Interviewer: The target is GlcG protein, with this sequence: MILTDELCDKLCAAAKEKSREIGIDISFAISDENGLPRVYRRYGEALVLSITLVPGKAYTAAVTQCKTKDVAEAAAEGASLMAIQTNDPRITLVAGGYPLFADGKIAGGIGVGGGSEAQDCEIAEYVVSVFNEAIK

The starting nanobody is: QVQLQESGGGLVQAGGSLRLSCAASGTFFNIASMGWYRQAPGKQREWVAGISYSGDTEYADFVKGRFTISRDNAKNTVFLQMNSLKPEDTAVYYCNRLLSKTDVDNGPWGKGTQVTVSS

Co-folded model of the target and the binder:
Amino acid sequence: MILTDELCDKLCAAAKEKSREIGIDISFAISDENGLPRVYRRYGEALVLSITLVPGKAYTAAVTQCKTKDVAEAAAEGASLMAIQTNDPRITLVAGGYPLFADGKIAGGIGVGGGSEAQDCEIAEYVVSVFNEAIK
Amino acid sequence: QVQLQESGGGLVQAGGSLRLSCAASGTFFNIASMGWYRQAPGKQREWVAGISYSGDTEYADFVKGRFTISRDNAKNTVFLQMNSLKPEDTAVYYCNRLLSKTDVDNGPWGKGTQVTVSS
Repeated sequence: MILTDELCDKLCAAAKEKSREIGIDISFAISDENGLPRVYRRYGEALVLSITLVPGKAYTAAVTQCKTKDVAEAAAEGASLMAIQTNDPRITLVAGGYPLFADGKIAGGIGVGGGSEAQDCEIAEYVVSVFNEAIK
Repeated sequence: QVQLQESGGGLVQAGGSLRLSCAASGTFFNIASMGWYRQAPGKQREWVAGISYSGDTEYADFVKGRFTISRDNAKNTVFLQMNSLKPEDTAVYYCNRLLSKTDVDNGPWGKGTQVTVSS
């Protein structure tokens, strides 16, 4: 089992550490490879809206195997996934969701929210790098 | 199963040009951000360029305007136009999905396409 409880704790610590470096409060979530929730953590005074968005970012990244930013672009008007939220309202079309891969296979997804798009993605990408280093 | 097929490499003199192609198959590859990477003998694989579904591009600093990434979403194909090639560009070039420009170990990888630039 790649996405262990210990690894989930490590990823939470990484998200918290990076958010403190940036100087913002965040929500952080992890989903397993099937989109089942593993972790939701609200740090400090992270925005209340992120309570619903951030778990959705993790879910979306896990089940689509794509960054939520990429899914959002593909769900734009006239694009191939325009109606995807009608099919599954848990799909979240806000940047900050990233899939986790091990040996080319989906291992789960993470979500970060509470800052600007750039801040959320910076934190998420750092967490992805911590995951990739941990599974080597 | 995801499959990646790189092509278009070859031997070229310094200052020359090559156009690499990457055919990707598998669910969701057609909407994923895609990247080109390269690996020279004895070196770690490094990110070269990336492109989003909508066509937003990013490039490594060493590219310096010499390479252009593009995609054809209808054909699920990504391209790398390489101009003003230098001997230090000699490497095997790979495509894959791009999660971040610093994250280079998200296999599986295709066979790659060899680019050799002679002085």

Designer: Every structure and binding effect here is computed, not measured.

Interviewer: Numbering each chain sequentially, the first variant is F28Y/Y53D/R97H. Binder Phe28 rests on target Thr64 and Cys66, Tyr53 on Glu73 and Ala74, and Arg97 on Phe101. Is predicted binding worse or better?

Designer: Far worse, with no reliable binding pose. An aspartate beside target Glu73 could be repelled, but the substitutions can't be separated.

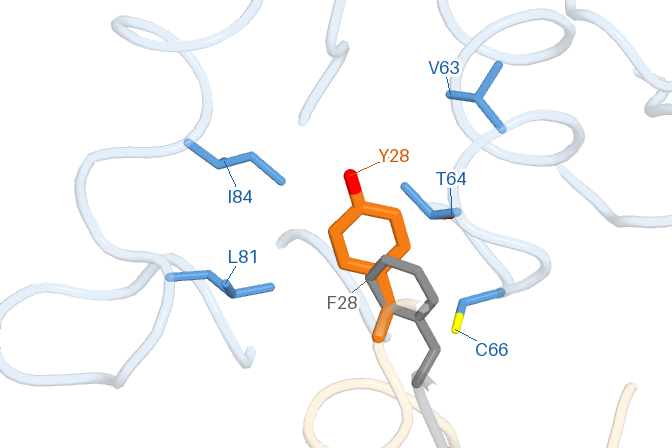
F28Y near target Thr64 and Cys66, with the old side chain gray, the new one orange and target residues blue. These views use one predicted model apiece and draw its polar contacts as dashes; the text follows the consensus of the predictions, so the two can differ.

Interviewer: In CDR3, binder Leu98 only grazes target Lys67. Does L98Y gain or lose predicted affinity?

Designer: It gains, and becomes the working design. The backbones of binder Tyr98 and Leu99 now hydrogen-bond to Lys67, and that of Tyr53 to Glu73, though Pro108 loosens from target Gly104. The ring may help indirectly, by positioning the loop.

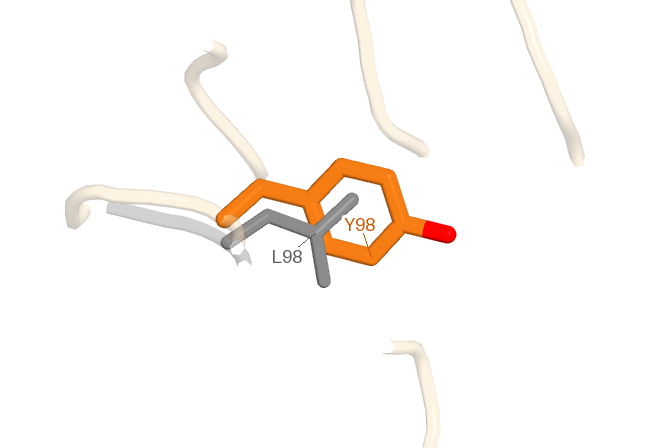
L98Y, with no target residue close enough to draw.

Interviewer: In CDR1, Phe29 has no lasting target contact, and Ala32 brushes target Cys66 and Asp70. After F29S/A32T, does the modelled nanobody bind more or less avidly?

Designer: More avidly, it seems, so both carry forward. Ser29 and Thr32 touch no more than their predecessors, and binder Asn106 loses a hydrogen bond to target Asn132. The contacts don't explain the gain.

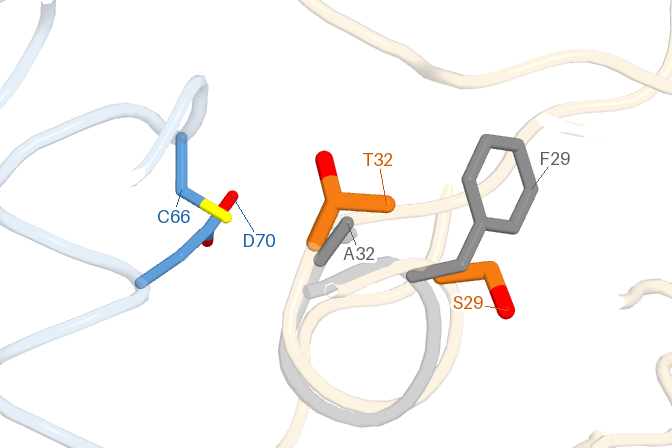
A32T and F29S, with target Cys66 and Asp70.

Interviewer: Next is T32I/L99Y/S100P. Thr32 sits at the interface's edge, Leu99 lies against target Lys67, Pro99 and Phe101, and Ser100 against Glu125. Worse or better in the prediction?

Designer: Much worse; no convincing pose emerges. Tyrosine may crowd the leucine's site, or proline may distort CDR3.

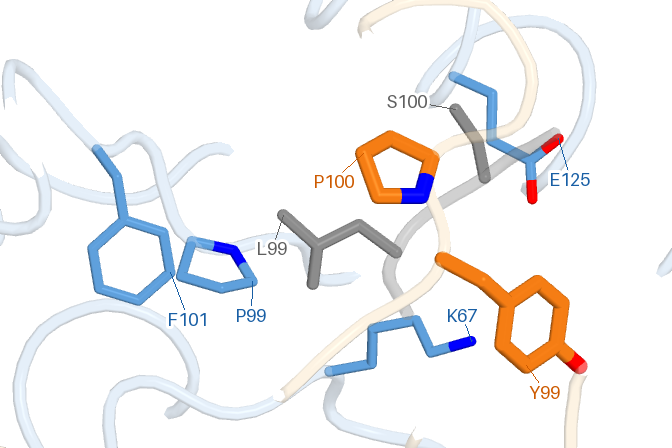
L99Y and S100P laid onto the earlier pose, with target Lys67, Pro99, Phe101 and Glu125.

Interviewer: Binder Ile31 contacts target Cys66, Ala74 and Leu81, Tyr53 contacts Glu73 and Ala74, and Tyr98 bonds to Lys67. Does I31R/Y53P/Y98R gain or lose computed affinity?

Designer: It loses heavily, without a dependable pose. Plausibly, arginine suits neither the nonpolar patch nor the neighborhood of a lysine, and proline lacks a backbone hydrogen to donate.

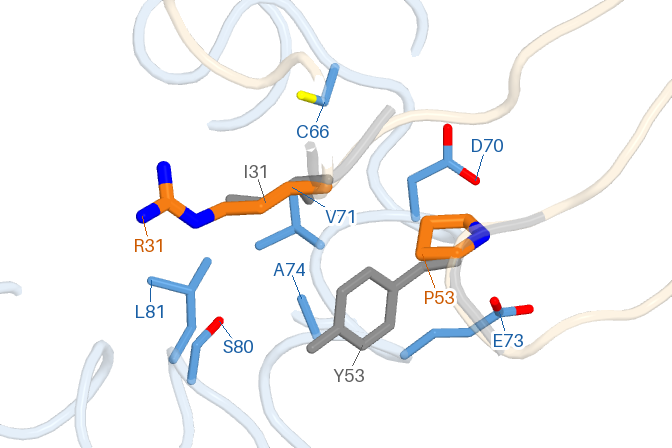
I31R and Y53P laid onto the earlier pose, with target Cys66, Glu73, Ala74 and Leu81.

Interviewer: What about S100N/N106R/P108A? Ser100 touches target Glu125, Asn106 lies on Phe101 and bonds to its backbone, and Pro108 skims Gly104. Is modelled binding more or less avid?

Designer: Less avid. Asn100 keeps its contact and Ala108 stays peripheral, but Arg106 trades Phe101 for target Lys136, which probably repels it. The backbone bonds from binder Tyr53 and Leu99 also disappear.

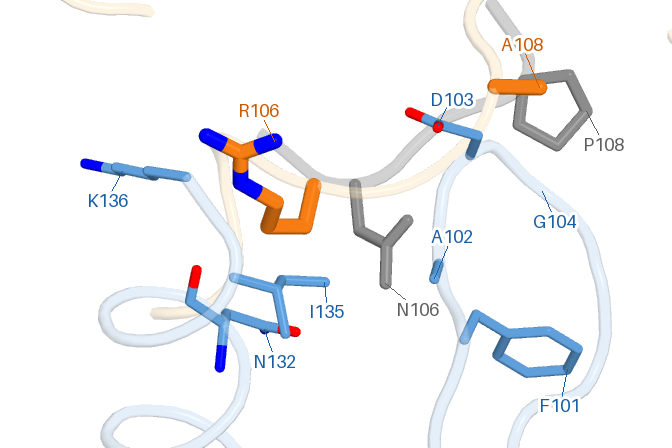
N106R and P108A, with target Phe101, Gly104 and Lys136.

Interviewer: T32A/Y98L/N106Y restores two starting residues and replaces the asparagine bonded to target Phe101. Is predicted binding worse or better?

Designer: Far worse. Ala32 remains marginal and Leu98 keeps the backbone bond to target Lys67, but Tyr106 merely grazes Asn132. Binder Tyr53 and Leu99 lose their backbone bonds, and Ser54 its packing on Glu73.

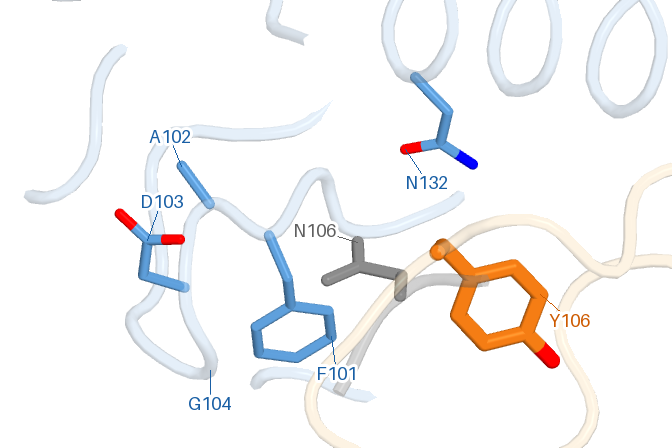
N106Y, with target Phe101 and Asn132.

Interviewer: And N106Y alone, at that same Phe101 contact? A predicted gain or loss?

Designer: A loss, though a smaller one. Tyr106 gives up Phe101, and binder Tyr53 again loses its backbone bond. The ring seems too bulky to replace asparagine here. The comparison suggests that the paired reversions cost something too.

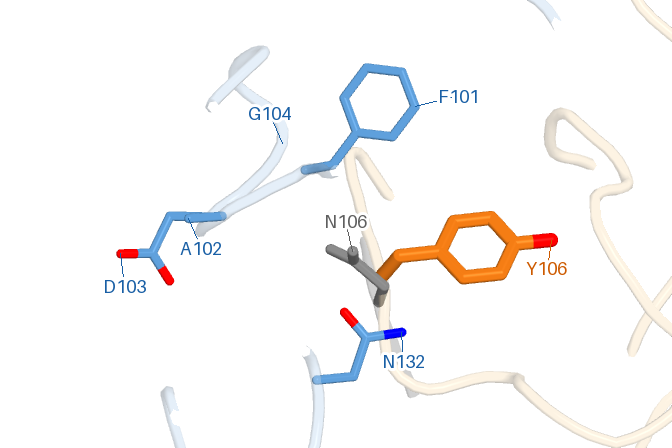
N106Y alone, with target Phe101 and Asn132.

Interviewer: Binder Ile31 covers the target's Cys66 patch, Ser100 meets Glu125, and binder Asp103 hydrogen-bonds to Asn132. After I31G/S100M/D103R, is computed binding more or less avid?

Designer: Much less, with no credible pose. Glycine strips away a nonpolar side chain and arginine reverses a charge; either could contribute, as could the methionine.

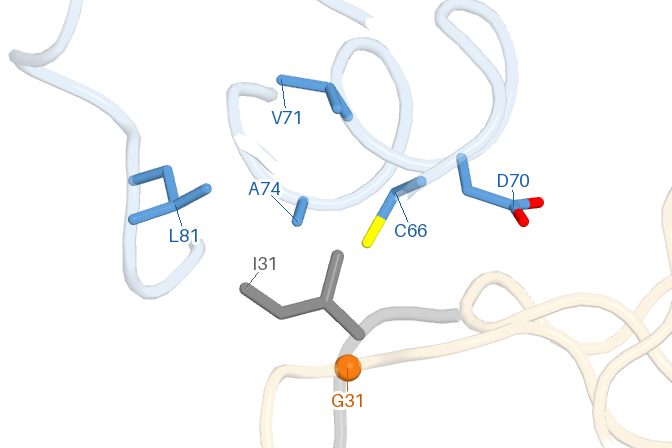
I31G laid onto the earlier pose, with target Cys66, Ala74 and Leu81.

Interviewer: D103M changes only that partner of target Asn132. Is the prediction worse or better?

Designer: Worse. Met103 settles against target Val128, while the Asn132 bond and binder Tyr98's bond to Lys67 vanish. The nonpolar contact apparently doesn't repay them.

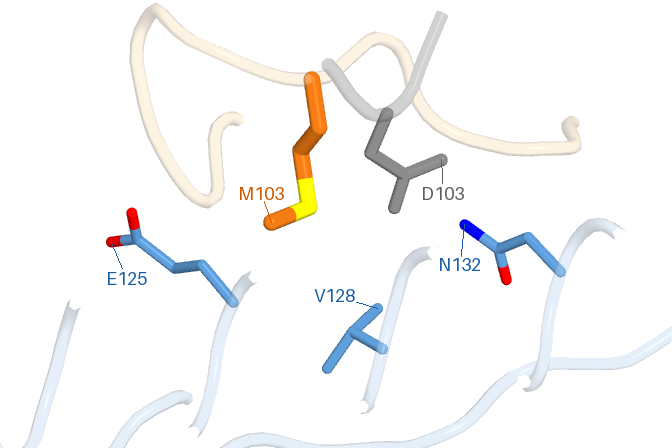
D103M, with target Glu125, Val128 and Asn132.

Interviewer: Binder Ser54 hydrogen-bonds to target Glu73, Tyr98 to Lys67, and Asn106 to Phe101. Does S54H/Y98W/N106Y gain or lose predicted affinity?

Designer: It loses a great deal. His54 still bonds to Glu73 and Trp98 to Lys67, but Tyr106 leaves Phe101 and binder Leu99 loses its backbone bond. This fares worse than N106Y alone, so the other larger rings probably add to the cost.

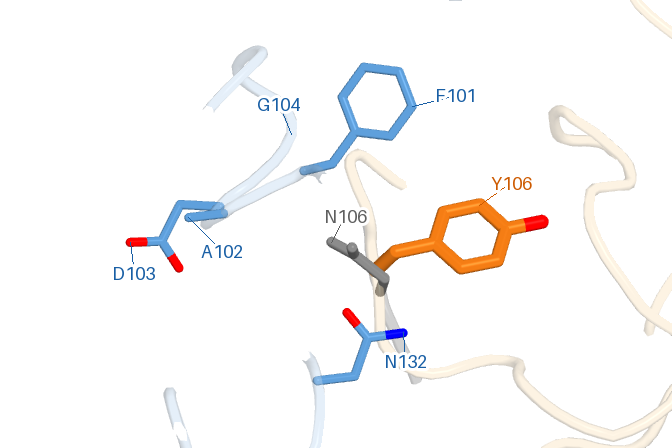
N106Y within this variant, with target Phe101 and Asn132.

Interviewer: In CDR2, Ser52 also hydrogen-bonds to target Glu73. After S52W, does the modelled binder hold more or less avidly?

Designer: Far less avidly. Trp52 leans on target Lys67 and Lys69 instead. Binder Tyr53 and Leu99 lose their backbone bonds, and Asn106 its packing on Phe101. The large ring likely disturbs the fit well beyond the lost hydroxyl.

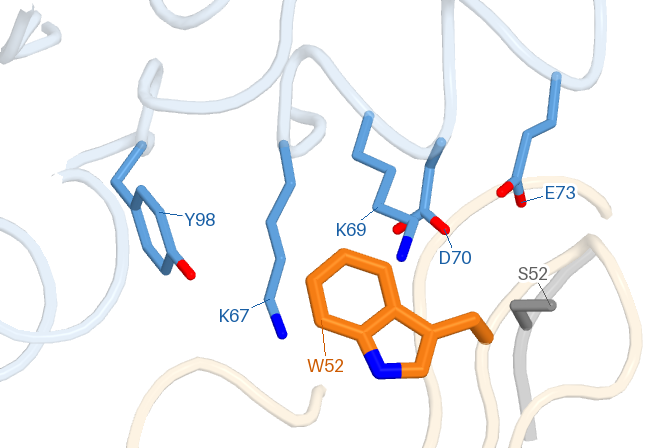
S52W, with target Lys67, Lys69 and Glu73.

Interviewer: Now D105Q/N106S/G107S. Binder Asp105 forms a salt bridge with target Lys136, Asn106 holds Phe101, and Gly107 hardly reaches Gly104. Is predicted binding worse or better?

Designer: Better, and this becomes the working design. Gln105 lies on target Asn132 and bonds to Glu133, Ser106 bonds to Asn132, and Ser107 to the backbone of target Asp103 and Gly104. Binder Ile31 also reaches Val71. Together these seem to outweigh losing the salt bridge, Phe28's packing and Tyr53's backbone bond.

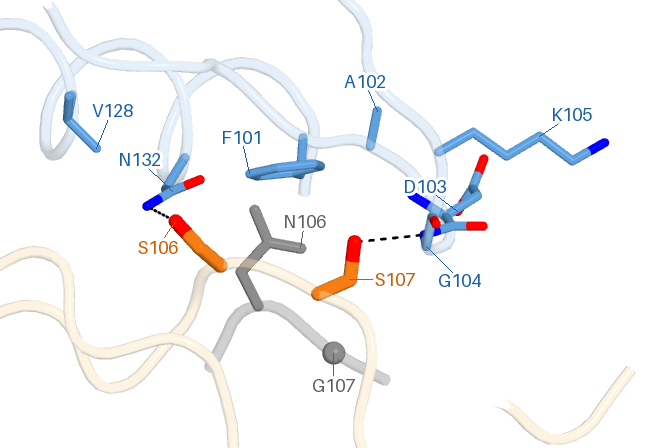
N106S and G107S, with target Asp103, Gly104 and Asn132.

Interviewer: Binder Asn30 makes no steady contact with the target. Does N30R gain or lose computed affinity?

Designer: It loses sharply. Arg30 makes none either, yet binder Ser106 and Ser107 lose their hydrogen bonds, while Leu99 regains target Phe101. Local contacts don't explain that distant effect.

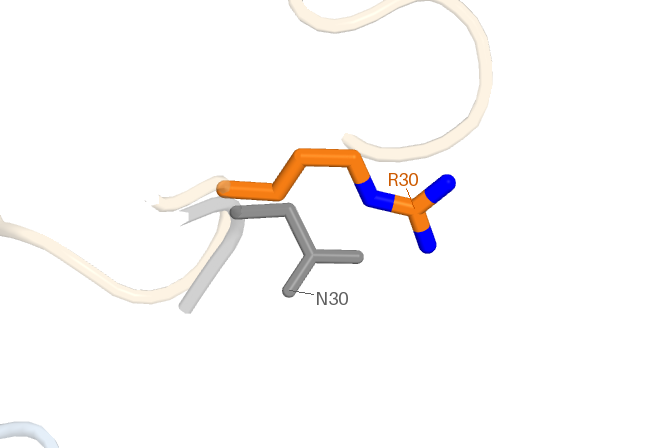
N30R, with no target residue close enough to draw.

Interviewer: Binder Tyr98 and Leu99 bond to target Lys67, Leu99 also touches Pro99, and Ser106 bonds to Asn132. After Y98F/L99F/S106G, is predicted binding more or less avid?

Designer: Much less. Phe99 lies against target Lys67, Pro99 and Phe101, and binder Phe28 and Tyr53 recover some packing. But the hydrogen bonds at all three positions go, along with Ser107's and Ile31's contact with Val71. The added packing seems a poor exchange.

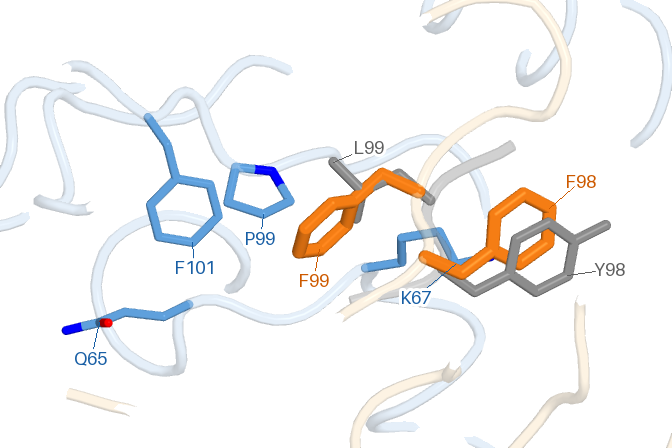
L99F and Y98F, with target Lys67, Pro99 and Phe101.

Interviewer: In N30R/I31F/V104T, binder Asn30 and Val104 have no stable target contacts, while Ile31 touches target Cys66, Val71 and Ala74. Worse or better, as modelled?

Designer: Better, so all three carry forward. Arg30 and Thr104 stay out of steady contact, and Phe31 lies on target Ala74, Ser80 and Leu81. A ring may suit that largely nonpolar patch, though I31F isn't tested alone. N30R hurt by itself, so it is either offset or behaves differently here.

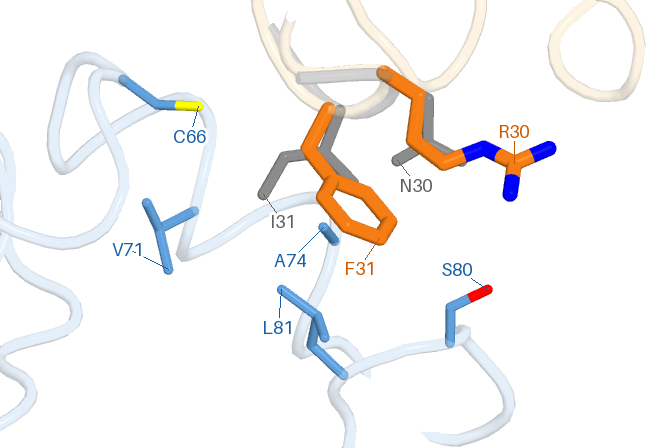
I31F and N30R, with target Ala74, Ser80 and Leu81.

Interviewer: Binder Gln105 and Ser106 meet target Asn132, and Ser107 bonds to the target's Asp103–Gly104 backbone. Does Q105D/S106Y/S107G gain or lose predicted affinity?

Designer: It loses substantially. Asp105 restores the Lys136 salt bridge but sits near the like-charged Glu133, and Tyr106 and Gly107 make only glancing contact. Binder Gln3 and Leu99 lose hydrogen bonds, and Phe31 leaves Ser80. The neutral polar trio probably fits this edge better.

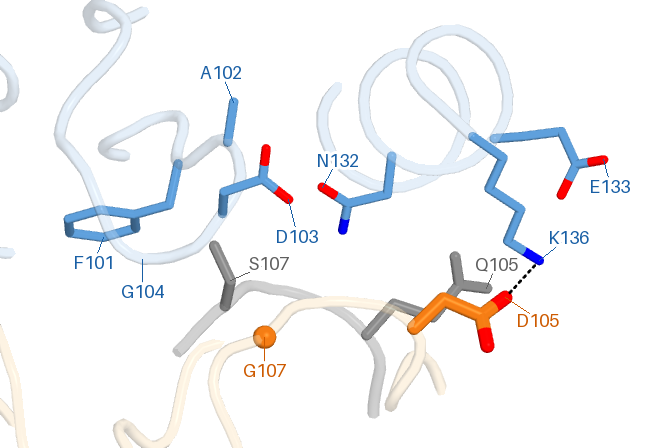
Q105D and S107G, with target Gly104, Glu133 and Lys136.

Interviewer: Which design comes out best overall?

Designer: The one carrying F29S/N30R/I31F/A32T/L98Y/V104T/D105Q/N106S/G107S. It has a confident modelled interface and is predicted to bind far better than the start.

Its sequence is: QVQLQESGGGLVQAGGSLRLSCAASGTFSRFTSMGWYRQAPGKQREWVAGISYSGDTEYADFVKGRFTISRDNAKNTVFLQMNSLKPEDTAVYYCNRYLSKTDTQSSPWGKGTQVTVSS

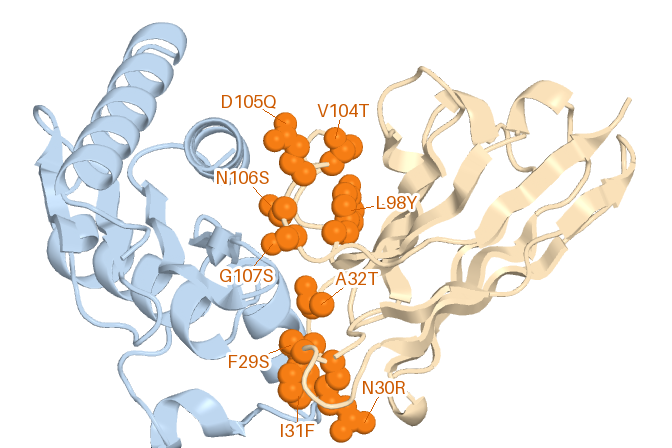
The final complex, with the target pale blue, the binder pale orange and the changed side chains as orange spheres.

Interviewer: What does this target want from a binder?

Designer: The predictions favor small hydrogen-bonding side chains against its acidic residues: binder Ser33 at target Asp70, and Ser52 and Ser54 at Glu73. They favor nonpolar bulk at binder position 31, over target Ala74 and Leu81, with Tyr53 alongside.

In CDR3, they favor Tyr98 and Leu99 presenting their backbones to target Lys67, with Arg97 against Phe101 and Ser100 against Glu125. Further along, they favor aspartate over methionine at binder 103, and neutral polar residues at 105 to 107, facing target Asn132 and the Asp103–Gly104 loop.

They disfavor tryptophan at binder 52 and tyrosine at 106. Aromatics at 99, prolines at 53 or 100, and new like-charge pairings also look risky, though they appear only in combinations. Even a position without target contact, such as 30, can shift predicted binding considerably.